User: This run starts from a 68-residue minibinder against an NTF2 domain-containing protein from Postia placenta. Which surface of the target does it cover?
Target sequence: MSEPLRPVVLTLTAWMEDRLKAIYSATTAAAFDEAFDAFLAKHAHITVNGKQLSREHYKQHLRKEKNDELSAKVTISDTVEVPANSAKPSNAGNVGVFFTAAITNHLIKTSNVNSSLNVMYVVSSGVFRNGTY
Starting binder sequence: NPPPSLYLYQFRKKDNGEDVDEDDKEIFSLQKKLAKKKGKKYYEIMKKIQGIEDKKEIKKILKKALKQ

This is the structural model for those sequences.
Amino acid sequence: MSEPLRPVVLTLTAWMEDRLKAIYSATTAAAFDEAFDAFLAKHAHITVNGKQLSREHYKQHLRKEKNDELSAKVTISDTVEVPANSAKPSNAGNVGVFFTAAITNHLIKTSNVNSSLNVMYVVSSGVFRNGTY
Amino acid sequence: NPPPSLYLYQFRKKDNGEDVDEDDKEIFSLQKKLAKKKGKKYYEIMKKIQGIEDKKEIKKILKKALKQ
């Protein structure tokens, strides 16, 4: 019996990729809210292009990008992952992804969003926030 | 559970493509080069620039980090 046959414990990078794809592919408000809330917690610290945003402003920003969306394709070009503990790499760490989201609307026009996106995952139980003790 | 901190630097390209910001293209390229170099150094630098809006300052920091 091989360890690869068990349900795969997602790497932090694979989990982040899955969440990004869920966010961009969502075509209803309910699906988008579910994906976004699973990706980014209520107290997240968010910086976009050097400006700090509230969680709601960031959520609205993504909603506007997806306005009138028929479909979306996320293509990830590069990733970087630094686990907090190499012995338990799926628990916590830093992940960066470089991706393009190609969003096609119902007029069959496609817009592209290129991004470098960096996050820090923390241990779920007894968890410390980024920069908070 | 508290979520991960999110840092996002976006370069946006529309269907008309004409308004590509060359500073944004260079910054994106420099970030990719740094990411390939070292993961830990990449995060130290990205954390340093996350609050900087001045693109010339961002480029200076990224270029310096790549030379080290």
């Amino acid at each position: 019996m091989s360890e690869p046959l068990r349900p795969v414990v997602l790497t932090l990078t694979a989990w982040m990729e899955d969440r990004l794809k869920a966010i961009y592919s969502a075509t209803t408000a309910a699906a988008f809210d579910e994906a976004f809330d699973a990706f980014l917690a209520k107290h997240a610290h968010i910086t976009v292009n050097g400006k700090q945003l509230s969680r709601e402003h960031y959520k609205q920003h993504l909603r506007k990008e997806k306005n009138d969306e028929l479909s979306a394709k996320v293509t990830i070009s590069d990733t970087v992952e630094v686990p907090a503990n190499s012995a338990k790499p799926s628990n916590a760490g830093n992940v960066g992804v470089f991706f393009t989201a190609a969003i096609t609307n119902h007029l069959i026009k496609t817009s592209n969003v290129n991004s470098s996106l960096n996050v820090m995952y923390v241990v779920s139980s007894g968890v410390f926030r980024n920069g908070t003790y | 559970n508290p979520p991960p901190s999110l840092y996002l630097y976006q370069f946006r390209k529309k269907d008309n493509g004409e308004d590509v910001d060359e500073d944004d293209k260079e910054i994106f390229s420099l970030q990719k080069k740094l990411a390939k170099k070292k993961g830990k150094k990449y995060y130290e630098i990205m954390k340093k620039i996350q609050g900087i809006e001045d693109k010339k300052e961002i480029k200076k920091i990224l270029k310096k980090a790549l030379k080290q």

Expert: It covers one broad face of the target's β-sheet. The binder's strand 1 runs beside target residues His45 to Asn49, Ser111 to Ser116 and Asn118 to Met120, pairing backbone to backbone. Its two helices lie over a greasy patch of Val80, Val82, Val95 and Phe98, with acidic Asp78 at the margin. Everything here is computed: the structures are models, and each variant is judged in silico by a model's view of the interface, not by experiment.

User: Start with L6Q in strand 1 and K32F in helix 1. What happens?

Expert: The pair is predicted to destabilize the complex strongly, so the start remains the current lead. Gln6 keeps the backbone bond to the target's His45 and gains one to Met120. Lys32 had a hydrogen bond to Ser77 and a salt bridge to Asp78; Phe32 only lies against Asp78 and Phe98. Losing a positive charge beside an aspartate may explain part of the drop, but the two edits can't be separated.

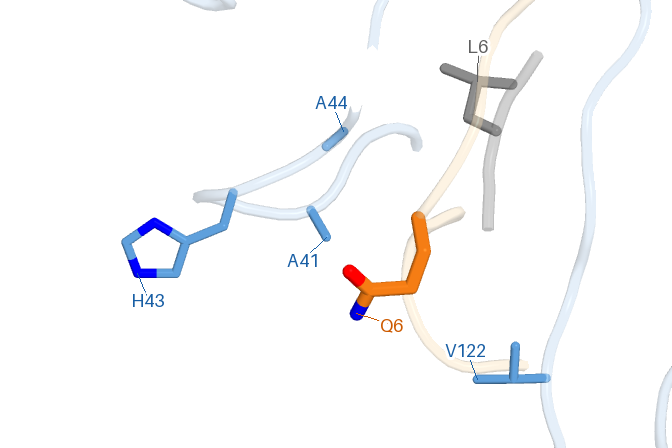
L6Q, with the old side chain in gray, the new one in orange and target residues Ala41, His43, Ala44 and Val122 in blue. In every panel, a dashed line is a polar contact in that particular model; only those that persist from model to model count as bonds in the text.

User: Next, R12E in strand 1 with K32R in helix 1?

Expert: Predicted affinity is higher, and this variant becomes the current lead. Arg12 had a salt bridge to the target's Glu65. Glu12 gives that up and sits near a like charge, yet it hydrogen-bonds His61, and its backbone bonds Asn49. Arg32 keeps lysine's contacts with Ser77, Asp78 and Phe98. The bond to His61 may outweigh the lost salt bridge, though the gain belongs to the pair.

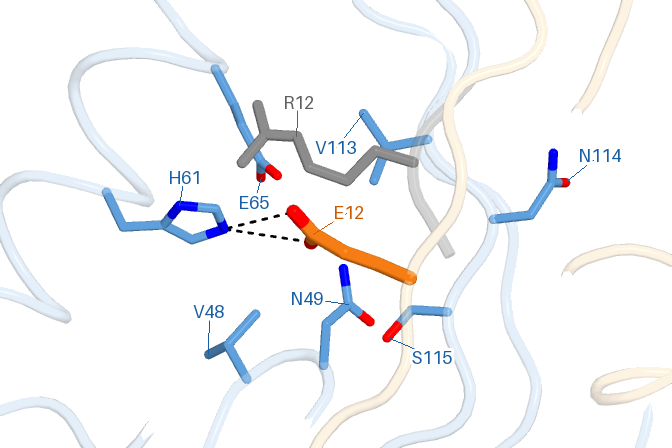
R12E beside target residues Val48, Asn49, His61, Glu65, Val113, Asn114 and Ser115.

User: What about P4E, in the loop before strand 1, plus R32K?

Expert: This variant is predicted to bind worse and is dropped. Its contacts don't say why. Glu4 still touches the target's Val122 and adds backbone bonds to His45 and Met120, while Lys32 still reaches Ser77, Asp78 and Phe98. The one listed loss is elsewhere, where binder Tyr43 no longer touches Met120.

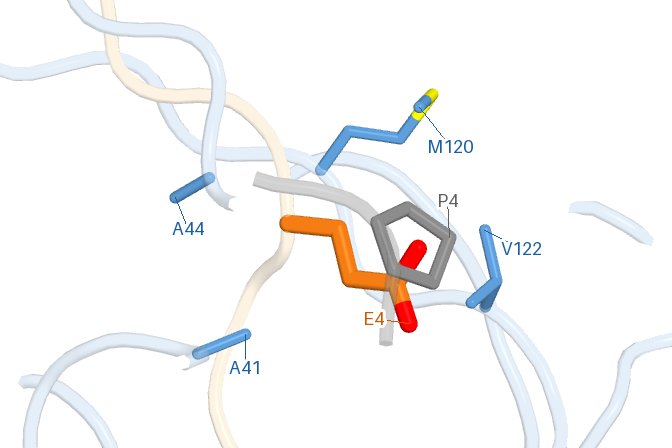
P4E near target residues Ala41, Ala44, Met120 and Val122.

User: And Q31I in helix 1 with E53D in the loop after helix 2?

Expert: Together they are predicted to be deleterious, so the lead stands. Gln31 touched the target's Phe98 and hydrogen-bonded Ser116; Ile31 keeps only the first, as its side chain can't hydrogen-bond. Asp53 loses Lys51 and just grazes Gly50. The binder also shifts, and Tyr42 loses Phe98 and Asn118, so no single cause stands out.

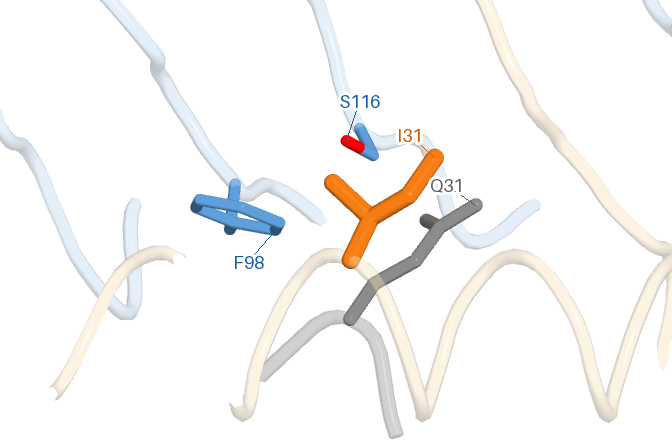
Q31I against target residues Phe98 and Ser116.

User: Try D15L, in the loop after strand 1, and R32H.

Expert: The complex is predicted to be less stable, and the edits are not kept. Leu15 holds a backbone bond to the target's Asn112 and touches Asn114. His32 still hydrogen-bonds Asp78 and meets Phe98, but loses Ser77 and the salt bridge. Histidine is shorter than arginine and often uncharged, which may weaken its hold on Asp78.

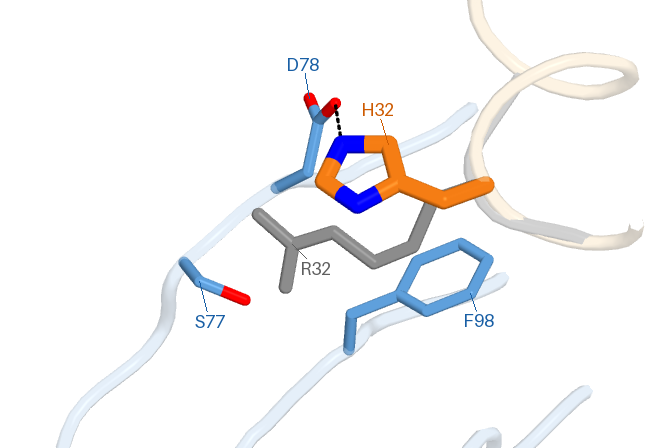
R32H facing target residues Ser77, Asp78 and Phe98.

User: Now two strand 1 edits, L8F and F11N?

Expert: Predicted affinity is much lower, and the lead is unchanged. Phe8 keeps its backbone bonds to the target's His45 and Thr47 and most of its greasy neighbors, trading Tyr58 for Leu40. Asn11 keeps its backbone pairing with Ser116 but leaves Asn49. The binder shifts as well. Phenylalanine may be too bulky where leucine fits, but F11N could be equally to blame.

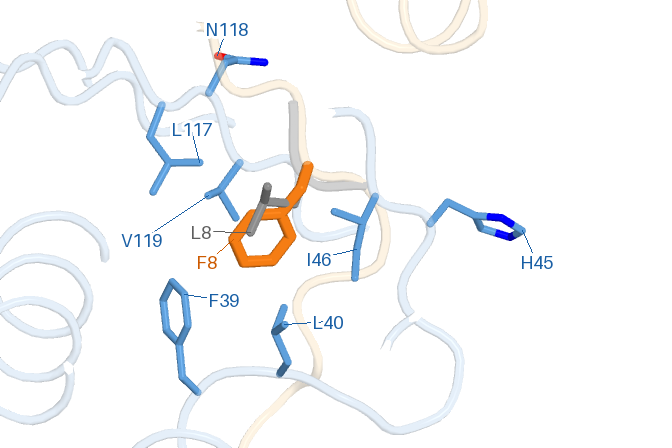
L8F among target residues Phe39, Leu40, His45, Ile46, Leu117, Asn118 and Val119.

User: How does E12L do with M46S in helix 2?

Expert: Much worse, by prediction, so Glu12 and Met46 stay. Leu12 still touches the target's His61 and Val113 but loses the hydrogen bond to His61 and the backbone bond to Asn49. Ser46 replaces methionine's contact with Asn118 by a hydrogen bond. Removing the like charge near Glu65 brings no visible benefit here, perhaps because leucine can't hydrogen-bond His61.

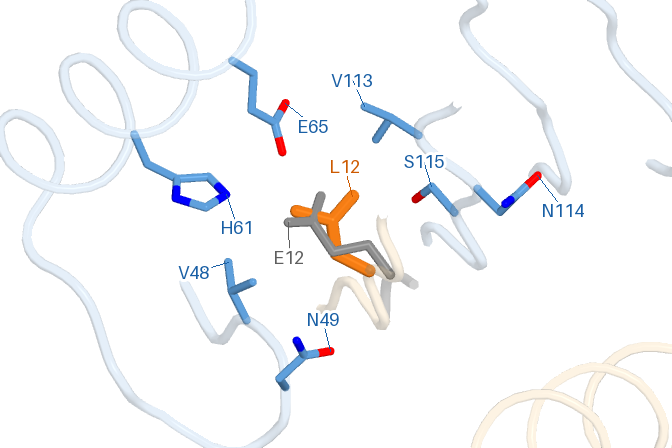
E12L with target residues Val48, Asn49, His61, Glu65, Val113, Asn114 and Ser115.

User: E53W alone, in the loop after helix 2?

Expert: This single edit is predicted to be strongly deleterious and is rejected. Glu53 rests on the target's Gly50 and Lys51; Trp53 has only marginal contact with Thr47 and Gly50. Swapping an acid for a bulky, uncharged ring beside a lysine probably suits this spot poorly. Farther off, Leu6 loses Val119 and Tyr43 loses Met120.

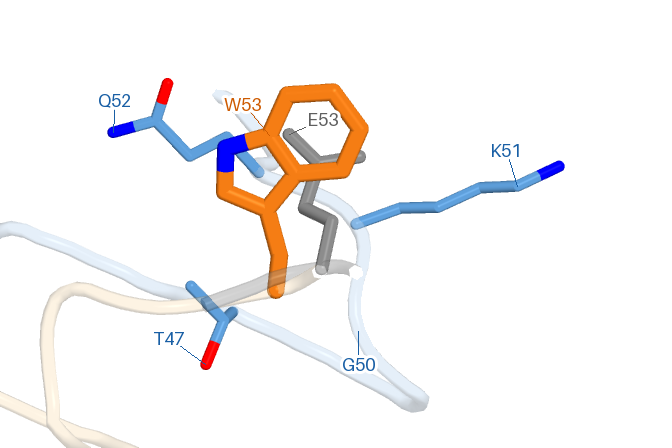
E53W near target residues Thr47, Gly50, Lys51 and Gln52.

User: K40P, at the start of helix 2, with E53D?

Expert: The pair is predicted to destabilize the complex badly, and neither edit is carried forward. Lys40 lies along the target's Val82, which Pro40 hardly meets, perhaps because proline is shorter and stiffer. Asp53 keeps Gly50 but loses Lys51. The shares of the two edits remain unknown.

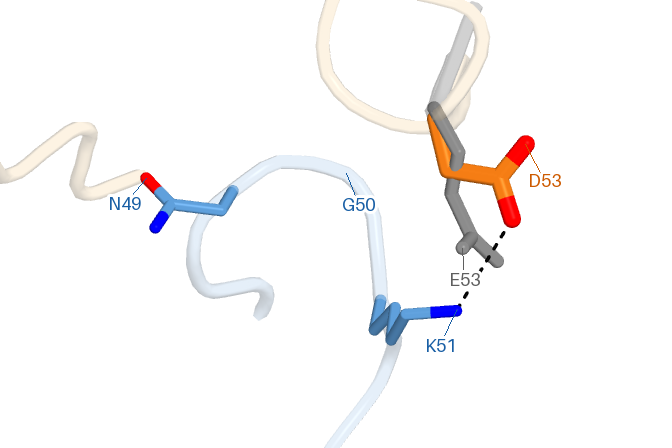
E53D beside target residues Asn49, Gly50 and Lys51.

User: What if R32M is made by itself?

Expert: Predicted binding is far worse, and Arg32 stays. Met32 loses the target's Ser77, Asp78 and Phe98 and settles on Val80 and Gly96, while the whole binder shifts. With no other edit present, this points to position 32 itself: an uncharged side chain can't form a salt bridge with Asp78.

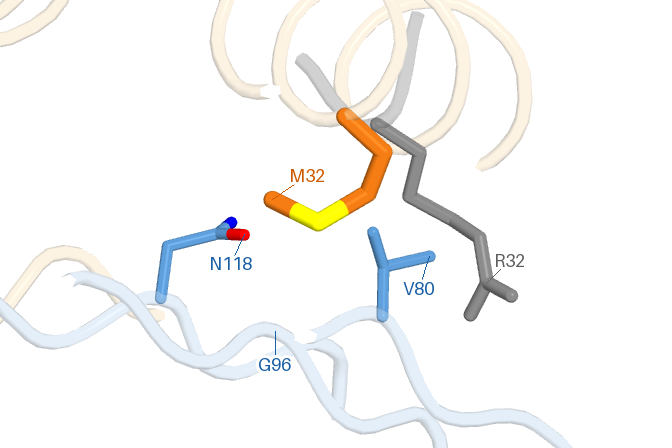
R32M near target residues Val80, Gly96 and Asn118.

User: Y42M in helix 2, again with E53D?

Expert: This variant is predicted to bind much worse, so the lead holds. Tyr42 touches the target's Val80, Phe98 and Asn118 and hydrogen-bonds Asn118. Met42 finds no lasting partner, and it has no hydroxyl to replace that bond. The binder shifts, and Lys36 loses its salt bridge to Asp78. Asp53 may add to the harm.

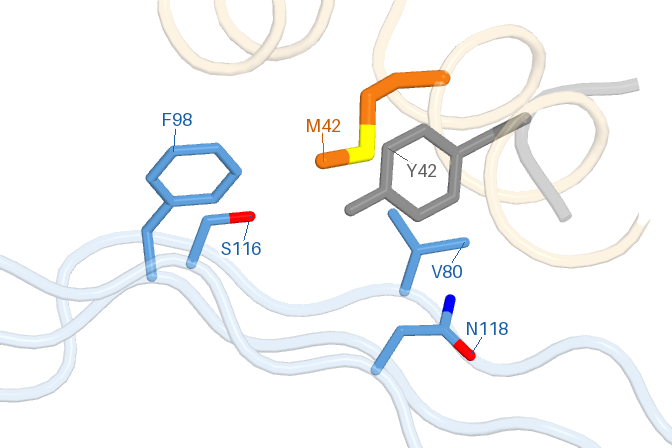
Y42M by target residues Val80, Phe98, Ser116 and Asn118.

User: And P4L with Y42I?

Expert: Again a large predicted loss, and both edits are discarded. Leu4 keeps the target's Val122 and gains backbone bonds to His45 and Met120, so its own contacts look sound. Ile42 holds nothing steadily, and it lacks both the ring and the hydroxyl of tyrosine. That makes position 42 the likelier culprit, though this pair can't prove it.

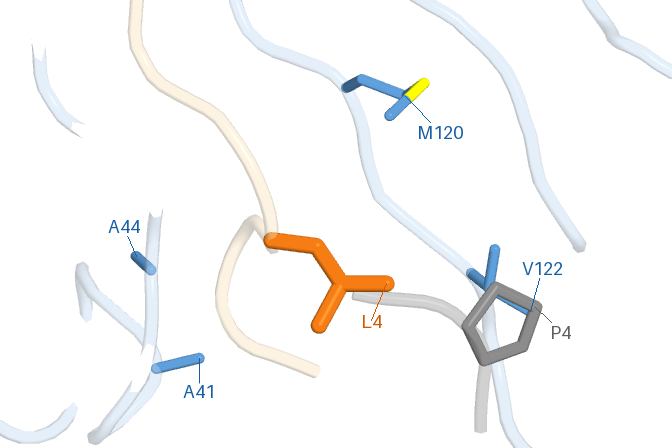
P4L around target residues Ala41, Ala44, Met120 and Val122.

User: Does Y42N, made alone, settle that?

Expert: Largely: this edit on its own is predicted to be severely deleterious, and Tyr42 remains. The model can't place the variant reliably, so its new contacts can't be read. What is at stake is tyrosine's contact with the target's Val80, Phe98 and Asn118, and small, polar asparagine probably can't cover that greasy area.

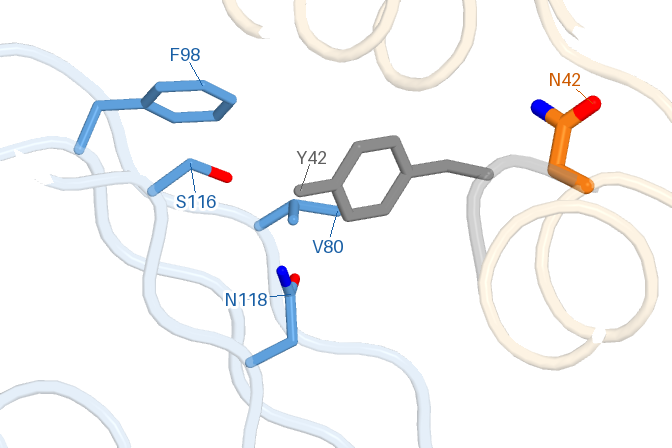
Y42N laid onto the earlier pose, with target residues Val80, Phe98, Ser116 and Asn118.

User: F11W in strand 1 with K36R in helix 1?

Expert: Predicted affinity is lower, so the lead doesn't change. Locally little seems wrong: Trp11 keeps the target's Asn49 and its backbone pairing with Ser116 and adds Gly50, and Arg36 keeps the salt bridge to Asp78. The losses lie elsewhere, with Leu6 leaving Val119, Tyr43 leaving Met120 and Glu53 leaving Gly50. The contacts don't show which edit causes them.

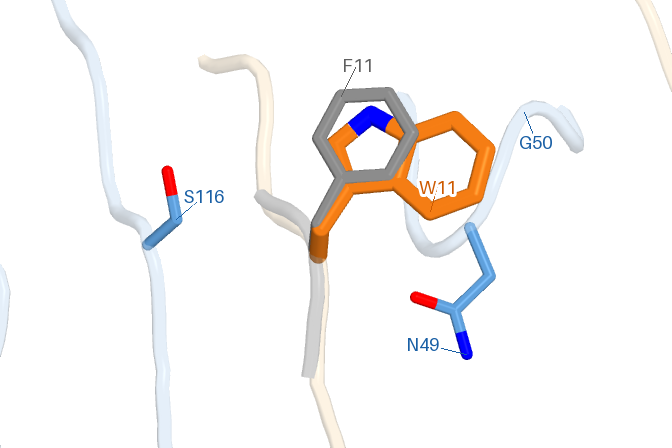
F11W near target residues Asn49, Gly50 and Ser116.

User: K13Y alone, in strand 1?

Expert: This edit is predicted to stabilize the complex and becomes part of the current lead. Lys13 pairs through its backbone with the target's Asn114 and rests on it. Tyr13 keeps both contacts and adds a hydrogen bond to Asn114, a plausible source of the gain since tyrosine offers a ring and a hydroxyl together. Binder Asp15 also gains a bond to Asn114.

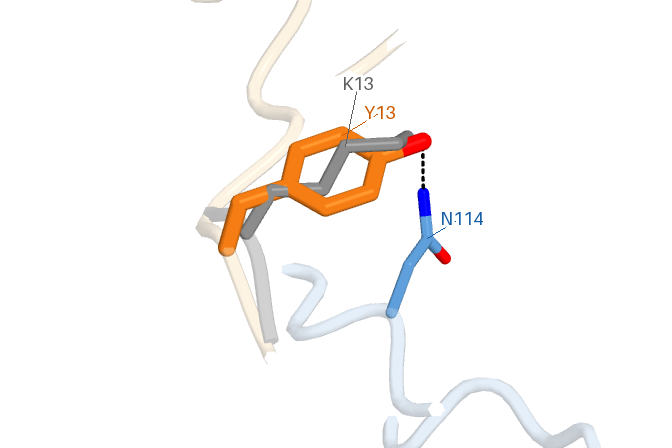
K13Y against target residue Asn114.

User: Y7F in strand 1 with F28L in helix 1?

Expert: The pair is predicted to be neutral, and the lead is kept as it was. Phe7 retains every contact of Tyr7 with the target's His45 and Met120, so the lost hydroxyl had no listed role. Leu28 keeps Asn114 and Ser115 but gives up Phe98 and Ser116, as a smaller side chain might.

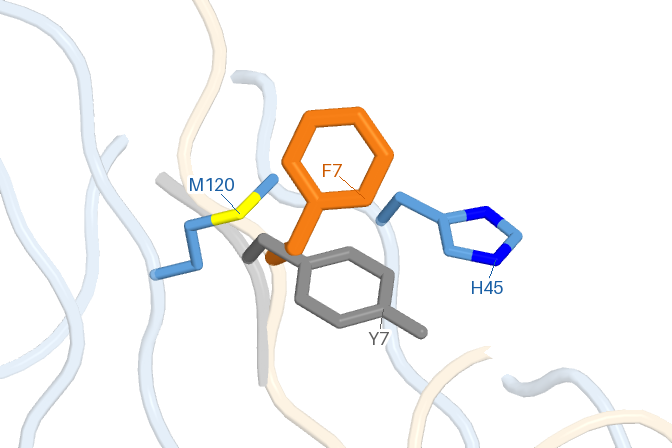
Y7F over target residues His45 and Met120.

User: L6I in strand 1 and Y43D in helix 2?

Expert: No real change in binding is predicted, and the edits aren't adopted. Ile6 touches the target's Ala41, Met120 and Tyr121 and keeps the backbone bond to His45. Tyr43 bonded the backbone of Val80, Asn94, Val95 and Gly96 and lay over the valines; Asp43 keeps only Asn94. So large a loss would suggest harm, and the contacts don't explain why none is predicted.

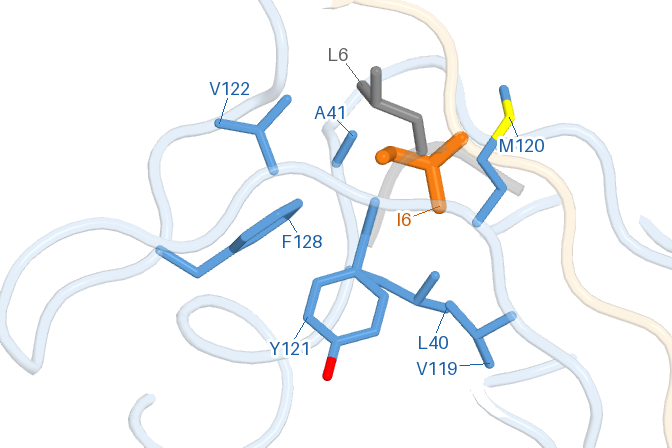
L6I among target residues Leu40, Ala41, Val119, Met120, Tyr121, Val122 and Phe128.

User: Last, Y43F in helix 2 with G51N in the loop after it?

Expert: This variant is predicted to bind better and becomes the current lead. Phe43 loses tyrosine's hydrogen bonds but still covers the target's Val80, Val82, Asn94, Val95 and Gly96. A purely greasy ring may suit these valines. Asn51 makes only slight contact with Thr47 and Gly50, but its share can't be ruled out.

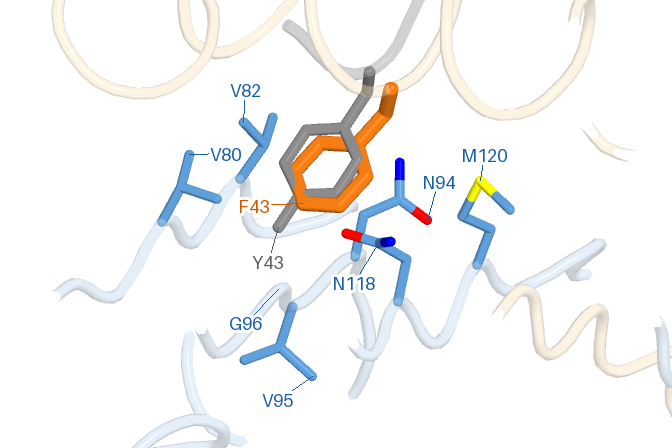
Y43F over target residues Val80, Val82, Asn94, Val95, Gly96, Asn118 and Met120.

User: So which design ends up best?

Expert: The last lead, carrying R12E, K13Y, K32R, Y43F and G51N. Its predicted affinity is far higher than the start's, and its interface is modelled with confidence.
Final binder sequence: NPPPSLYLYQFEYKDNGEDVDEDDKEIFSLQRKLAKKKGKKYFEIMKKIQNIEDKKEIKKILKKALKQ

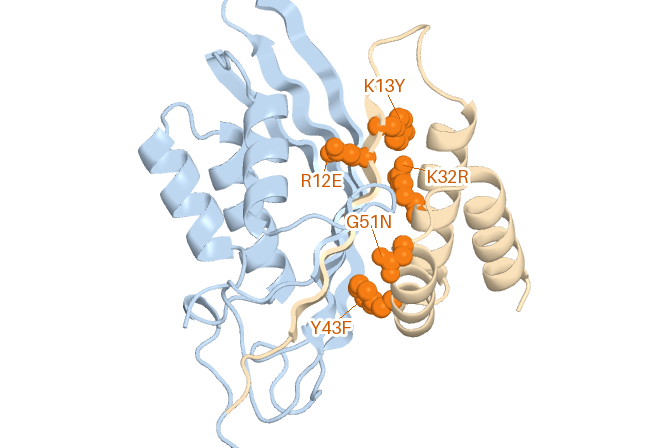
The whole final complex, target in pale blue and binder in pale orange, with side chains that differ from the start as orange spheres.

User: What does this target want from a binder?

Expert: The predictions favor four things.

First, a strand that pairs with the target's exposed backbone, with leucine at position 8 among Phe39, Ile46, Leu117 and Val119. Phenylalanine there did badly, though only alongside F11N.

Second, polar groups where that strand meets polar neighbors. Tyr13 on Asn114 is the clearest gain, because it was tested alone. Glu12 near His61 looks useful, but both of its tests included another edit.

Third, a long, positive side chain at position 32 for Asp78. Methionine alone is predicted to fail badly, and phenylalanine and histidine fell short in pairs. Arginine may edge out lysine, though no variant isolates that.

Fourth, aromatic rings from helix 2. Tyr42 should stay: asparagine alone is predicted to be very harmful, and methionine and isoleucine did no better in pairs. At position 43, phenylalanine suits the valines, but the neutral result with aspartate leaves that need uncertain.

Avoid tryptophan at position 53, near Lys51. Keeping glutamate is the safer choice, since aspartate appeared only in losing pairs.